User: The target is the bacterial ribosome maturation factor RimM: MIVIGRLGDAFGVRGWLHLYSYAHPPENIFHYANWQVNHRPTMIEAHRPHGNHFVVKLRNCDDRDQALLLKHQDIQIDRTELPALSEGEYYWSDLIGLRVIDTNGKLLGVVDHLFSTGSNDVIAVHQTESSKPLYLPYLKQVIQKIDLREQIILVDAEAVV
The starting design is a 63-residue minibinder: MSKALRDFLIYILQNQPEVRRRFLPIAEAGAGLTLDDVLMMVVEWFEEENRRKGRQRQKRDLQ

The predicted pose of the binder on its target:
């Protein structure tokens, strides 16, 4: 299951909720047909933009009291609903846990998390030889290969010294 | 700090005025801080901002 967004507070009195999309672009969240909220299949009846976000009407959520039961809940889909990515693009969830090996064959550590900078993303690696993270900007001169079958990220040894 | 990370973070400072405005005064005021010290503060700030927002790390999973 992958989180694709989050419900916010109730909006009005007829069961609408604020919706925060994690999709890119944000409106792509509505292209996923099989939402789950609290591990239950959830159907969308209507949606529209609202400020920098959306408001959504969910099936069988028809008043404010019902909306308040769903507020602040994550919206999830099955990973198999994720679209195929272009070459060189990867889901963050697929990179977490990969072994990071340099071009000399040295194991550097394991991917702990990623974060955005407004430019390229950065991979934070839990190092085998240090308590400090190794930070790898996602650039072609740094990341040589990502192999999801072997669960390996190959990085240029010169880039990490 | 690796050269690749340093060059990337210098690029960030050159191209993101909000980051520059936040961190250059710290470098100017902080006796004994190196450029690498300030750049590491930039890294940690982005990391914390992403953690606080939680949902930002899922962004790439939905393209």
């Amino acid at each position: 299951m992958i989180v694709i967004g989050r419900l916010g507070d109730a909006f009005g009195v007829r069961g609408w909720l604020h919706l925060y999309s994690y999709a890119h672009p944000p409106e792509n969240i509505f292209h996923y047909a099989n939402w789950q909220v609290n591990h239950r299949p959830t159907m969308i009846e209507a949606h529209r933009p609202h400020g920098n976000h959306f408001v959504v009407k969910l099936r069988n959520c028809d008043d404010r009291d019902q909306a308040l039961l769903l507020k602040h809940q994550d919206i999830q889909i099955d990973r198999t609903e994720l679209p195929a990515l272009s070459e060189g693009e990867y889901y963050w969830s697929d990179l977490i846990g990969l072994r990071v090996i340099d071009t000399n064959g040295k194991l550097l550590g394991v991917v702990d998390h990623l974060f955005s900078t407004g430019s390229n993303d950065v991979i934070a690696v839990h190092q085998t030889e240090s308590s400090k993270p190794l930070y790898l900007p996602y650039l072609k001169q740094v990341i040589q290969k990502i192999d999801l079958r072997e669960q390996i990220i190959l990085v240029d040894a010169e880039a990490v010294v | 700090m690796s050269k690749a990370l340093r060059d990337f973070l210098i690029y960030i400072l050159q191209n993101q005025p909000e980051v520059r405005r936040r961190f250059l005064p710290i470098a100017e005021a902080g006796a004994g801080l190196t450029l690498d010290d300030v750049l590491m503060m930039v890294v940690e700030w982005f990391e914390e901002e992403n953690r606080r927002k939680g949902r930002q790390r899922q962004k790439r999973d939905l393209q």
Where do they meet?

Reply: All structures and binding outcomes here are computed, not measured. The binder's first and third helices lie against a target surface that includes Phe115, Thr117 and Tyr135. Its C-terminal tail reaches toward target Tyr22, His24, Tyr91 and Trp92. Each candidate is made from, and compared with, the best design so far, called the reference.

User: What does Q56R do?

Reply: Binder Gln56, in the tail, only grazes target Trp92. Predicted binding is essentially unchanged, so the start remains the reference. Arginine finds no lasting partner, the binder repositions, and its Asp61 loses contacts with target Tyr91 and Trp92.

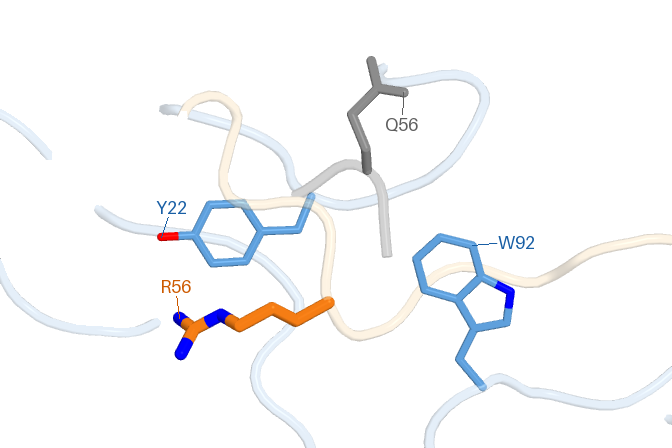
Q56R is shown with the old side chain in gray, the new one in orange, and target Tyr22 and Trp92 in blue. Dashes in these pictures mark polar contacts in a single prediction; the description keeps to bonds found in a majority of the models.

User: What about L62N?

Reply: Binder Leu62, near the tail's end, rests against target Ile4, Tyr22 and Ala23. The predicted effect is neutral, and the mutation is not kept. The polar asparagine holds none of those contacts, suggesting that they contribute little in this arrangement.

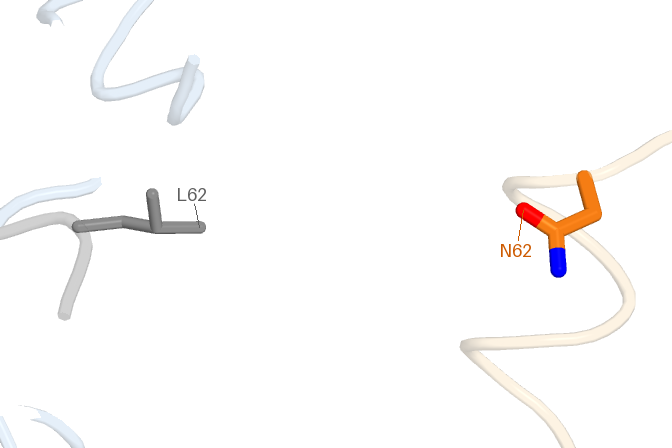
L62N is shown with no target residue near enough to draw.

User: How does V43K fare?

Reply: Binder Val43, in the third helix, sits against target Tyr135. This candidate is a poorer predicted binder and is dropped. Lysine touches target Phe115 and Tyr135 and hydrogen-bonds to the latter, but binder Met40, Glu47 and Asp61 lose packing against target Tyr135, His113 and Tyr91, respectively. A long, charged side chain probably suits this aromatic surface less well than a compact, nonpolar one.

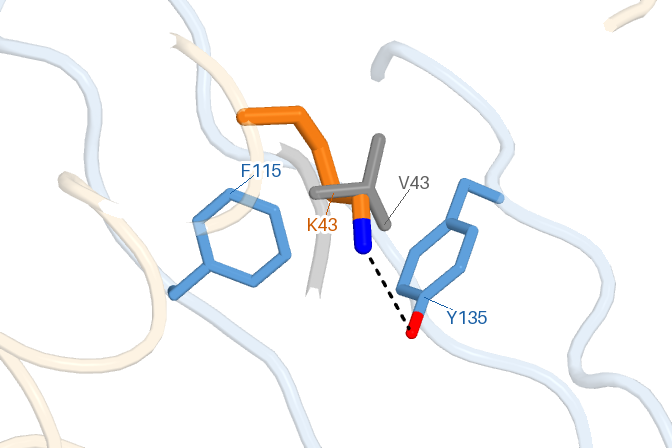
V43K appears beside target Phe115 and Tyr135.

User: And L62M?

Reply: This again replaces the leucine lying against target Ile4, Tyr22 and Ala23. Predicted binding stays level, and the reference stands. The binder moves, and methionine settles on no partner, so being hydrophobic is apparently not enough to hold that spot.

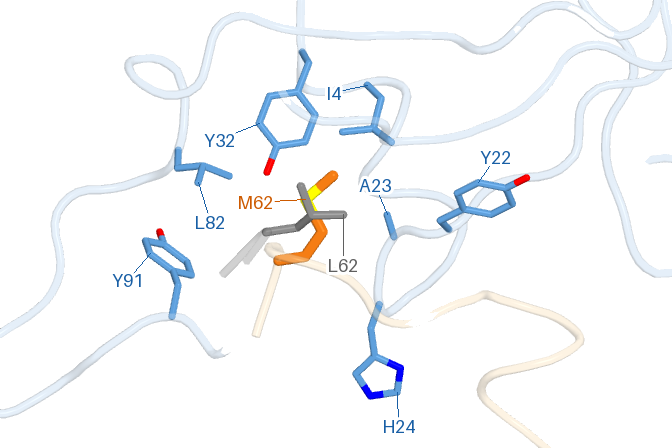
L62M is drawn with target residues including Ile4, Tyr22 and Ala23.

User: What happens with E47L?

Reply: Binder Glu47, in the third helix, hydrogen-bonds to target His113 and Tyr135 and lies against both, as well as Phe115. The candidate is a comparable predicted binder and is not adopted. In an altered pose, leucine retains only the Phe115 contact, which suggests that the hydrogen bonds bring little net benefit.

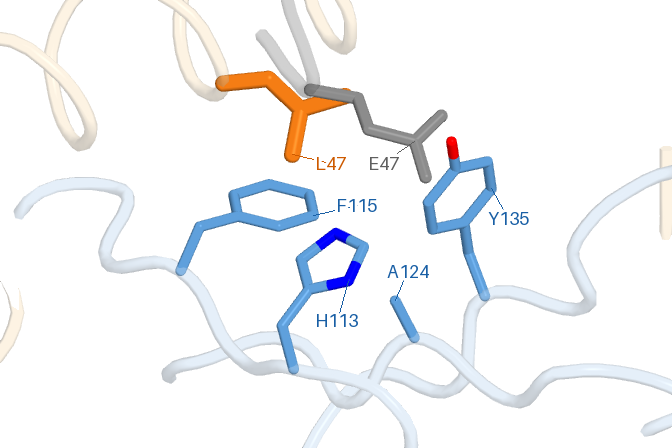
E47L is shown among target His113, Phe115, Ala124 and Tyr135.

User: What does A4K change?

Reply: Binder Ala4, in the first helix, touches target Ala159. The predicted effect is neutral, so alanine stays. The longer lysine also reaches target Gln141 and Val142. As the binder resettles, it gains some contacts elsewhere and loses others, and these changes may cancel.

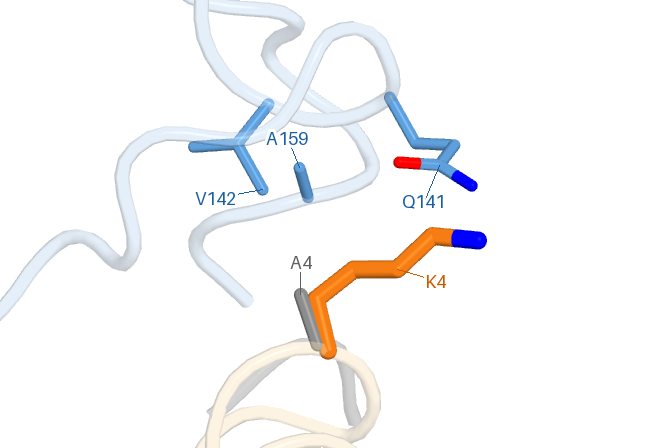
A4K appears with target Gln141, Val142 and Ala159.

User: How about R60Y?

Reply: Binder Arg60, in the tail, leans on target Trp92 and forms a salt bridge with Asp121. This candidate is a better predicted binder and becomes the reference. In a changed pose, tyrosine nestles among target Trp92, Leu95, Leu114, Asp121 and Tyr138, and its backbone hydrogen-bonds to that of Tyr90. Binder Leu62 now meets target Tyr138, while binder Asp61 ends up near the similarly charged target Glu89. Placing a ring in this largely hydrophobic patch plausibly outweighs the lost salt bridge.

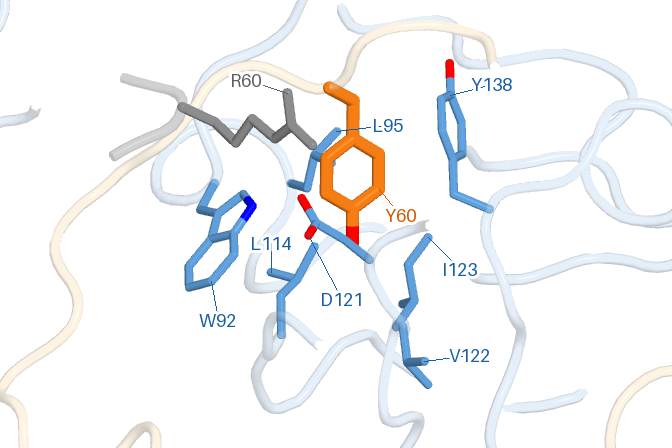
R60Y is drawn with target residues including Trp92, Leu95, Leu114, Asp121 and Tyr138.

User: What does L62V do on that background?

Reply: Binder Leu62 now touches target Tyr138. Predicted binding is much the same, and leucine is retained. The smaller valine meets target Tyr91 instead, and binder Tyr60 picks up target Ile4 and Tyr22 as the pose changes. The tail seems to have several similarly favorable placements.

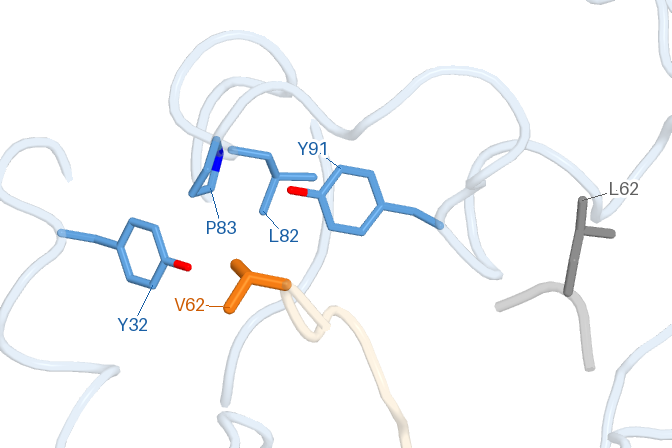
L62V appears with target Tyr32, Leu82, Pro83 and Tyr91.

User: And M40Y?

Reply: Binder Met40, in the third helix, lies against target Tyr135. The predicted effect is negligible, leaving the reference as it is. The new tyrosine makes no persistent contact, so the methionine's contribution is probably modest.

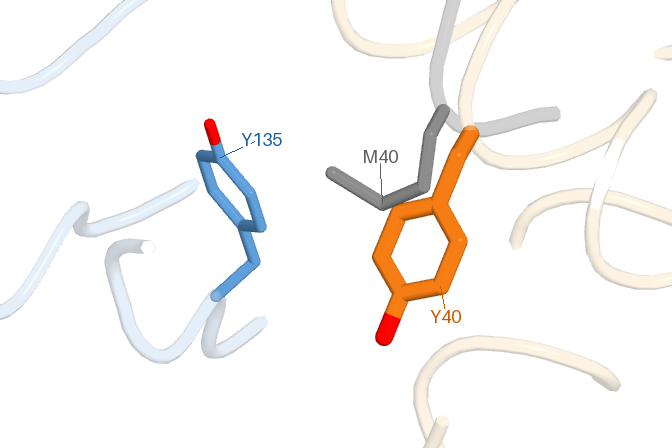
M40Y is shown alongside target Tyr135.

User: What comes of N50Q?

Reply: Binder Asn50, in the third helix, touches target Phe115 and Ser116 and hydrogen-bonds to the Ser116 backbone. The candidate is neither a better nor a poorer predicted binder, and is set aside. Glutamine keeps that bond and the Phe115 contact, bonds to the Ser116 side chain too, and reaches target Trp92. The added contacts do not explain the unchanged result.

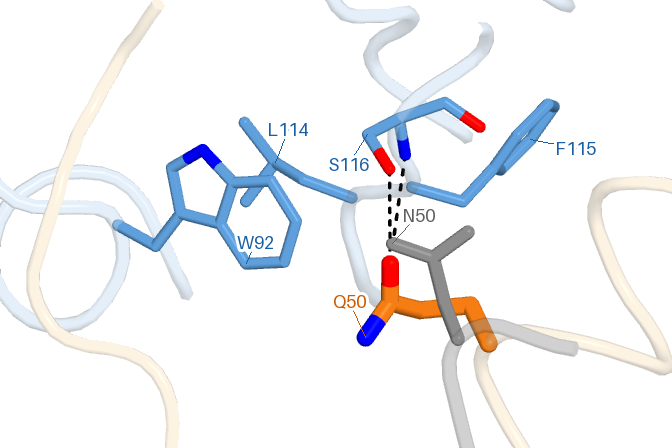
N50Q is drawn with target Trp92, Leu114, Phe115 and Ser116.

User: How does R55Y compare?

Reply: Binder Arg55, in the tail, only brushes target Trp92. Predicted binding holds steady, and arginine stays. Tyrosine merely skims target Tyr22, Trp92 and Leu114, probably burying too little of its ring to matter.

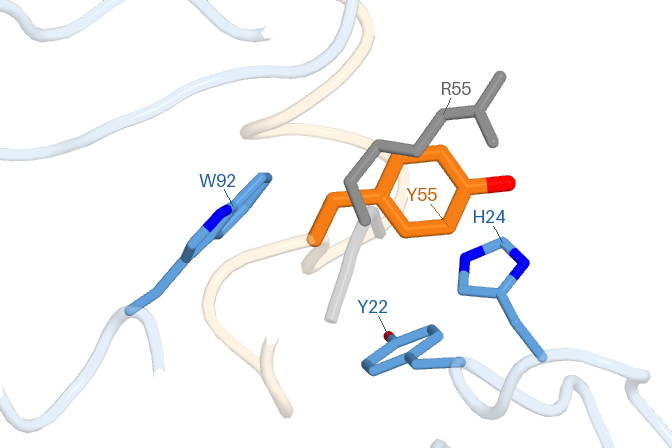
R55Y appears with target Tyr22, His24 and Trp92.

User: What about D61R?

Reply: Binder Asp61, in the tail, sits close to target Glu89, and both are negatively charged. The predicted effect is positive, and the mutation joins R60Y in the reference. Arginine lies along target Leu85 and Tyr91, and binder Gln63 gains a backbone hydrogen bond with target Asp121. The tail also rearranges: binder Leu62 now occupies the patch around target Leu95 and Tyr138, while binder Tyr60 lies against target His24 and Trp92. Relief of charge repulsion and the new packing may both contribute.

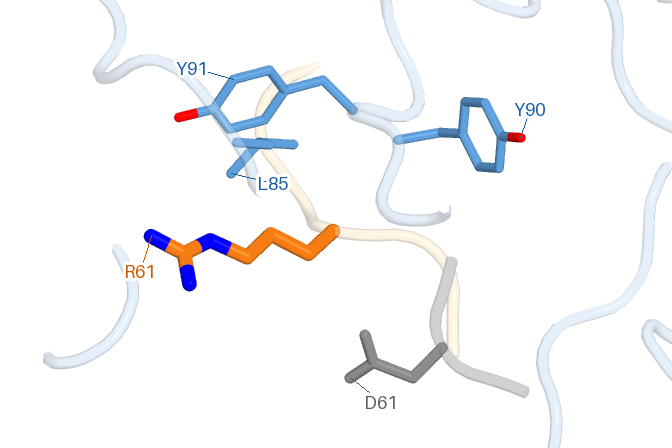
D61R is shown with target Leu85, Tyr90 and Tyr91.

User: What does L62V do with Arg61 in the binder?

Reply: Here binder Leu62 contacts target Tyr90, Trp92, Leu95, Asp121 and Tyr138, with a backbone hydrogen bond to Tyr90. The candidate is an equivalent predicted binder, so leucine remains. Valine preserves the bond and most of the packing, exchanging target Asp121 for Leu114. The patch appears to accept either branched, nonpolar side chain.

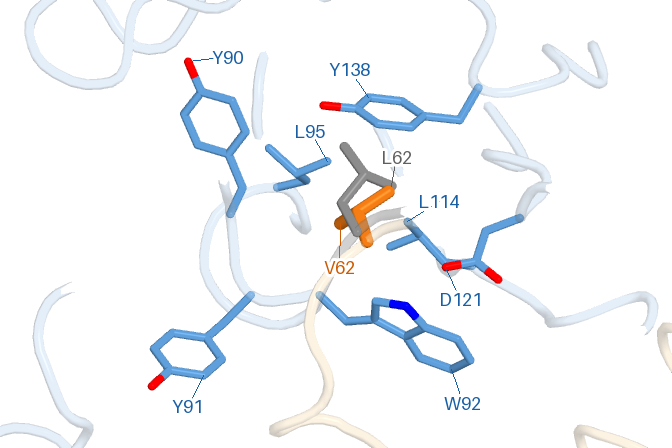
L62V is drawn with target residues including Tyr90, Trp92, Leu95, Leu114 and Tyr138.

User: And R55K?

Reply: Binder Arg55 still has only a glancing contact with target Trp92. The predicted effect is neutral, and the mutation is not carried forward. Lysine hydrogen-bonds to target Ser116, and binder Asn50 gains a bond there too. Such bonds may do little more than replace bonds to water.

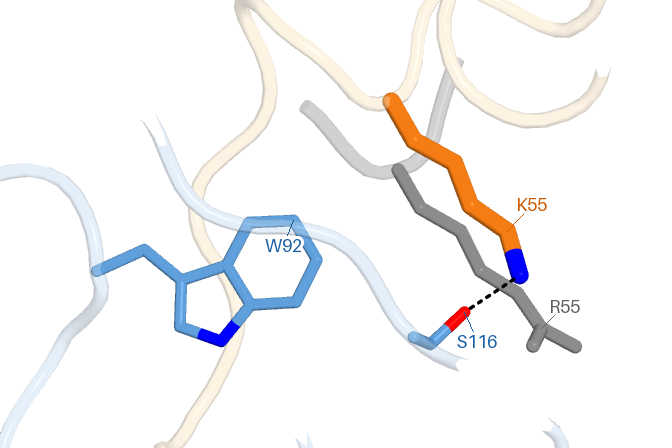
R55K appears beside target Trp92 and Ser116.

User: How does M40Y behave in this reference?

Reply: Binder Met40 still rests on target Tyr135. Predicted binding is again about the same, and methionine stays. This time tyrosine maintains the contact, but an aromatic ring seems to offer no advantage here.

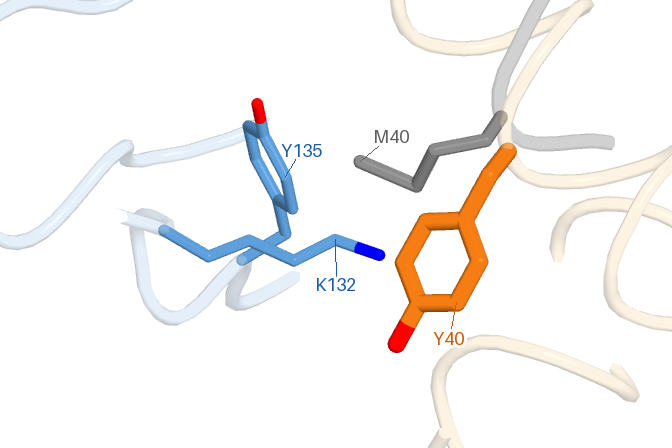
M40Y is shown with target Lys132 and Tyr135.

User: What happens with E47I?

Reply: Binder Glu47 hydrogen-bonds to target His113 and Tyr135 and presses against Phe115 and Tyr135. The candidate is a similar predicted binder, so the reference holds. Isoleucine gives up the bonds but touches both aromatic rings. As with leucine earlier, nonpolar contact seems an adequate substitute.

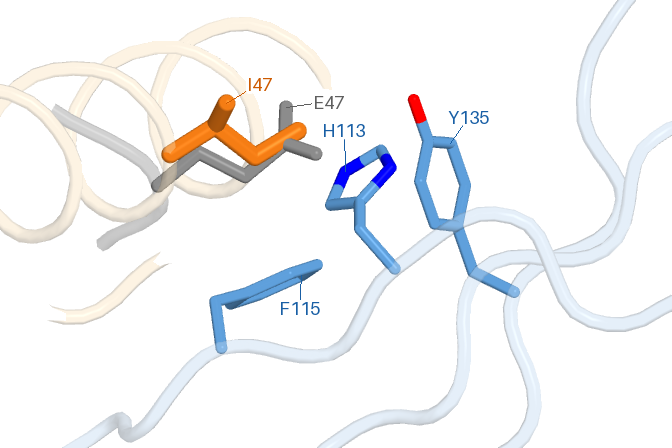
E47I is drawn with target His113, Phe115 and Tyr135.

User: How about Y60W?

Reply: Binder Tyr60 lies against target His24 and Trp92 and shares a backbone hydrogen bond with Trp92. There is no appreciable predicted effect, and tyrosine is kept. Tryptophan reproduces these interactions, while binder Arg57 gains contact with target Tyr22. Either aromatic side chain appears to serve.

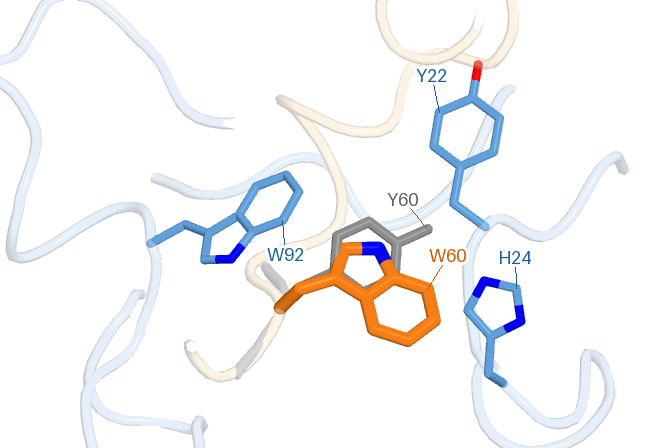
Y60W appears with target Tyr22, His24 and Trp92.

User: What does R61G do?

Reply: Binder Arg61 runs along target Leu85 and Tyr91. The predicted effect is negative, so arginine stays. Glycine scarcely reaches target Tyr90 and Asp121, binder Leu62 loses target Trp92, and binder Gln63 loses its hydrogen bonds to target Asp121. Since glycine also lacks aspartate's charge, removing repulsion is probably not all that arginine does. Its side chain may anchor the tail, which a flexible glycine would loosen.

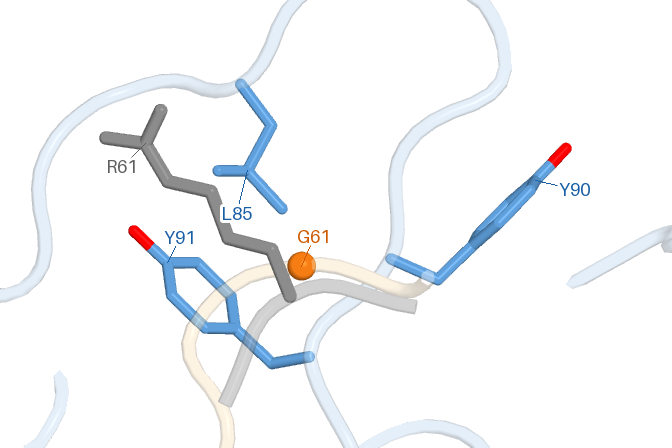
R61G is shown with target Leu85, Tyr90 and Tyr91.

User: Which design comes out best overall?

Reply: The design carrying R60Y and D61R, which is a better predicted binder than the start: MSKALRDFLIYILQNQPEVRRRFLPIAEAGAGLTLDDVLMMVVEWFEEENRRKGRQRQKYRLQ

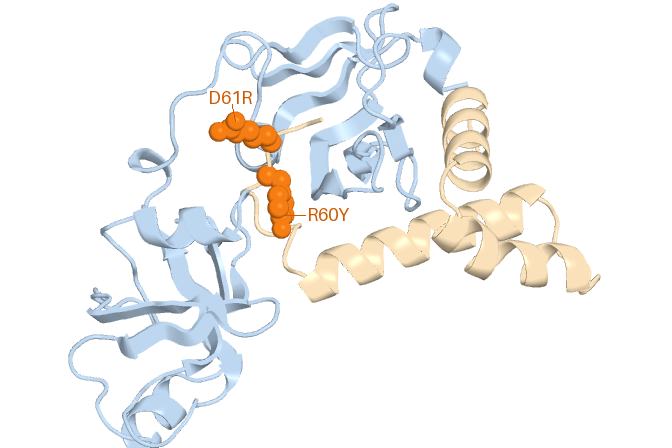
The whole complex shows the target in pale blue and the binder in pale orange, with the R60Y and D61R side chains as orange spheres.

User: What does this target want from a binder?

Reply: The predictions favor a tail fitted closely around target Tyr90, Tyr91 and Trp92. That means an aromatic residue, tyrosine or tryptophan, at binder position 60, arginine at 61 to lie along target Leu85 and Tyr91, and leucine or valine at 62 for the hydrophobic patch. Backbone hydrogen bonds to target Tyr90, Trp92 and Asp121 support this modelled arrangement.

On the helices, binder Phe8 lies among target Thr117, Val122 and Pro137, and binder Phe46 covers target Phe115 and Thr117, though no mutation tests either. Compact, nonpolar valine is favored over lysine at binder position 43, facing target Tyr135. Binder positions 4, 40, 47, 50, 55 and 56 tolerate the substitutions tried, without predicted gain.

The predictions argue against lysine at binder position 43, aspartate or glycine at 61, and relying on extra side-chain hydrogen bonds alone to improve the interface.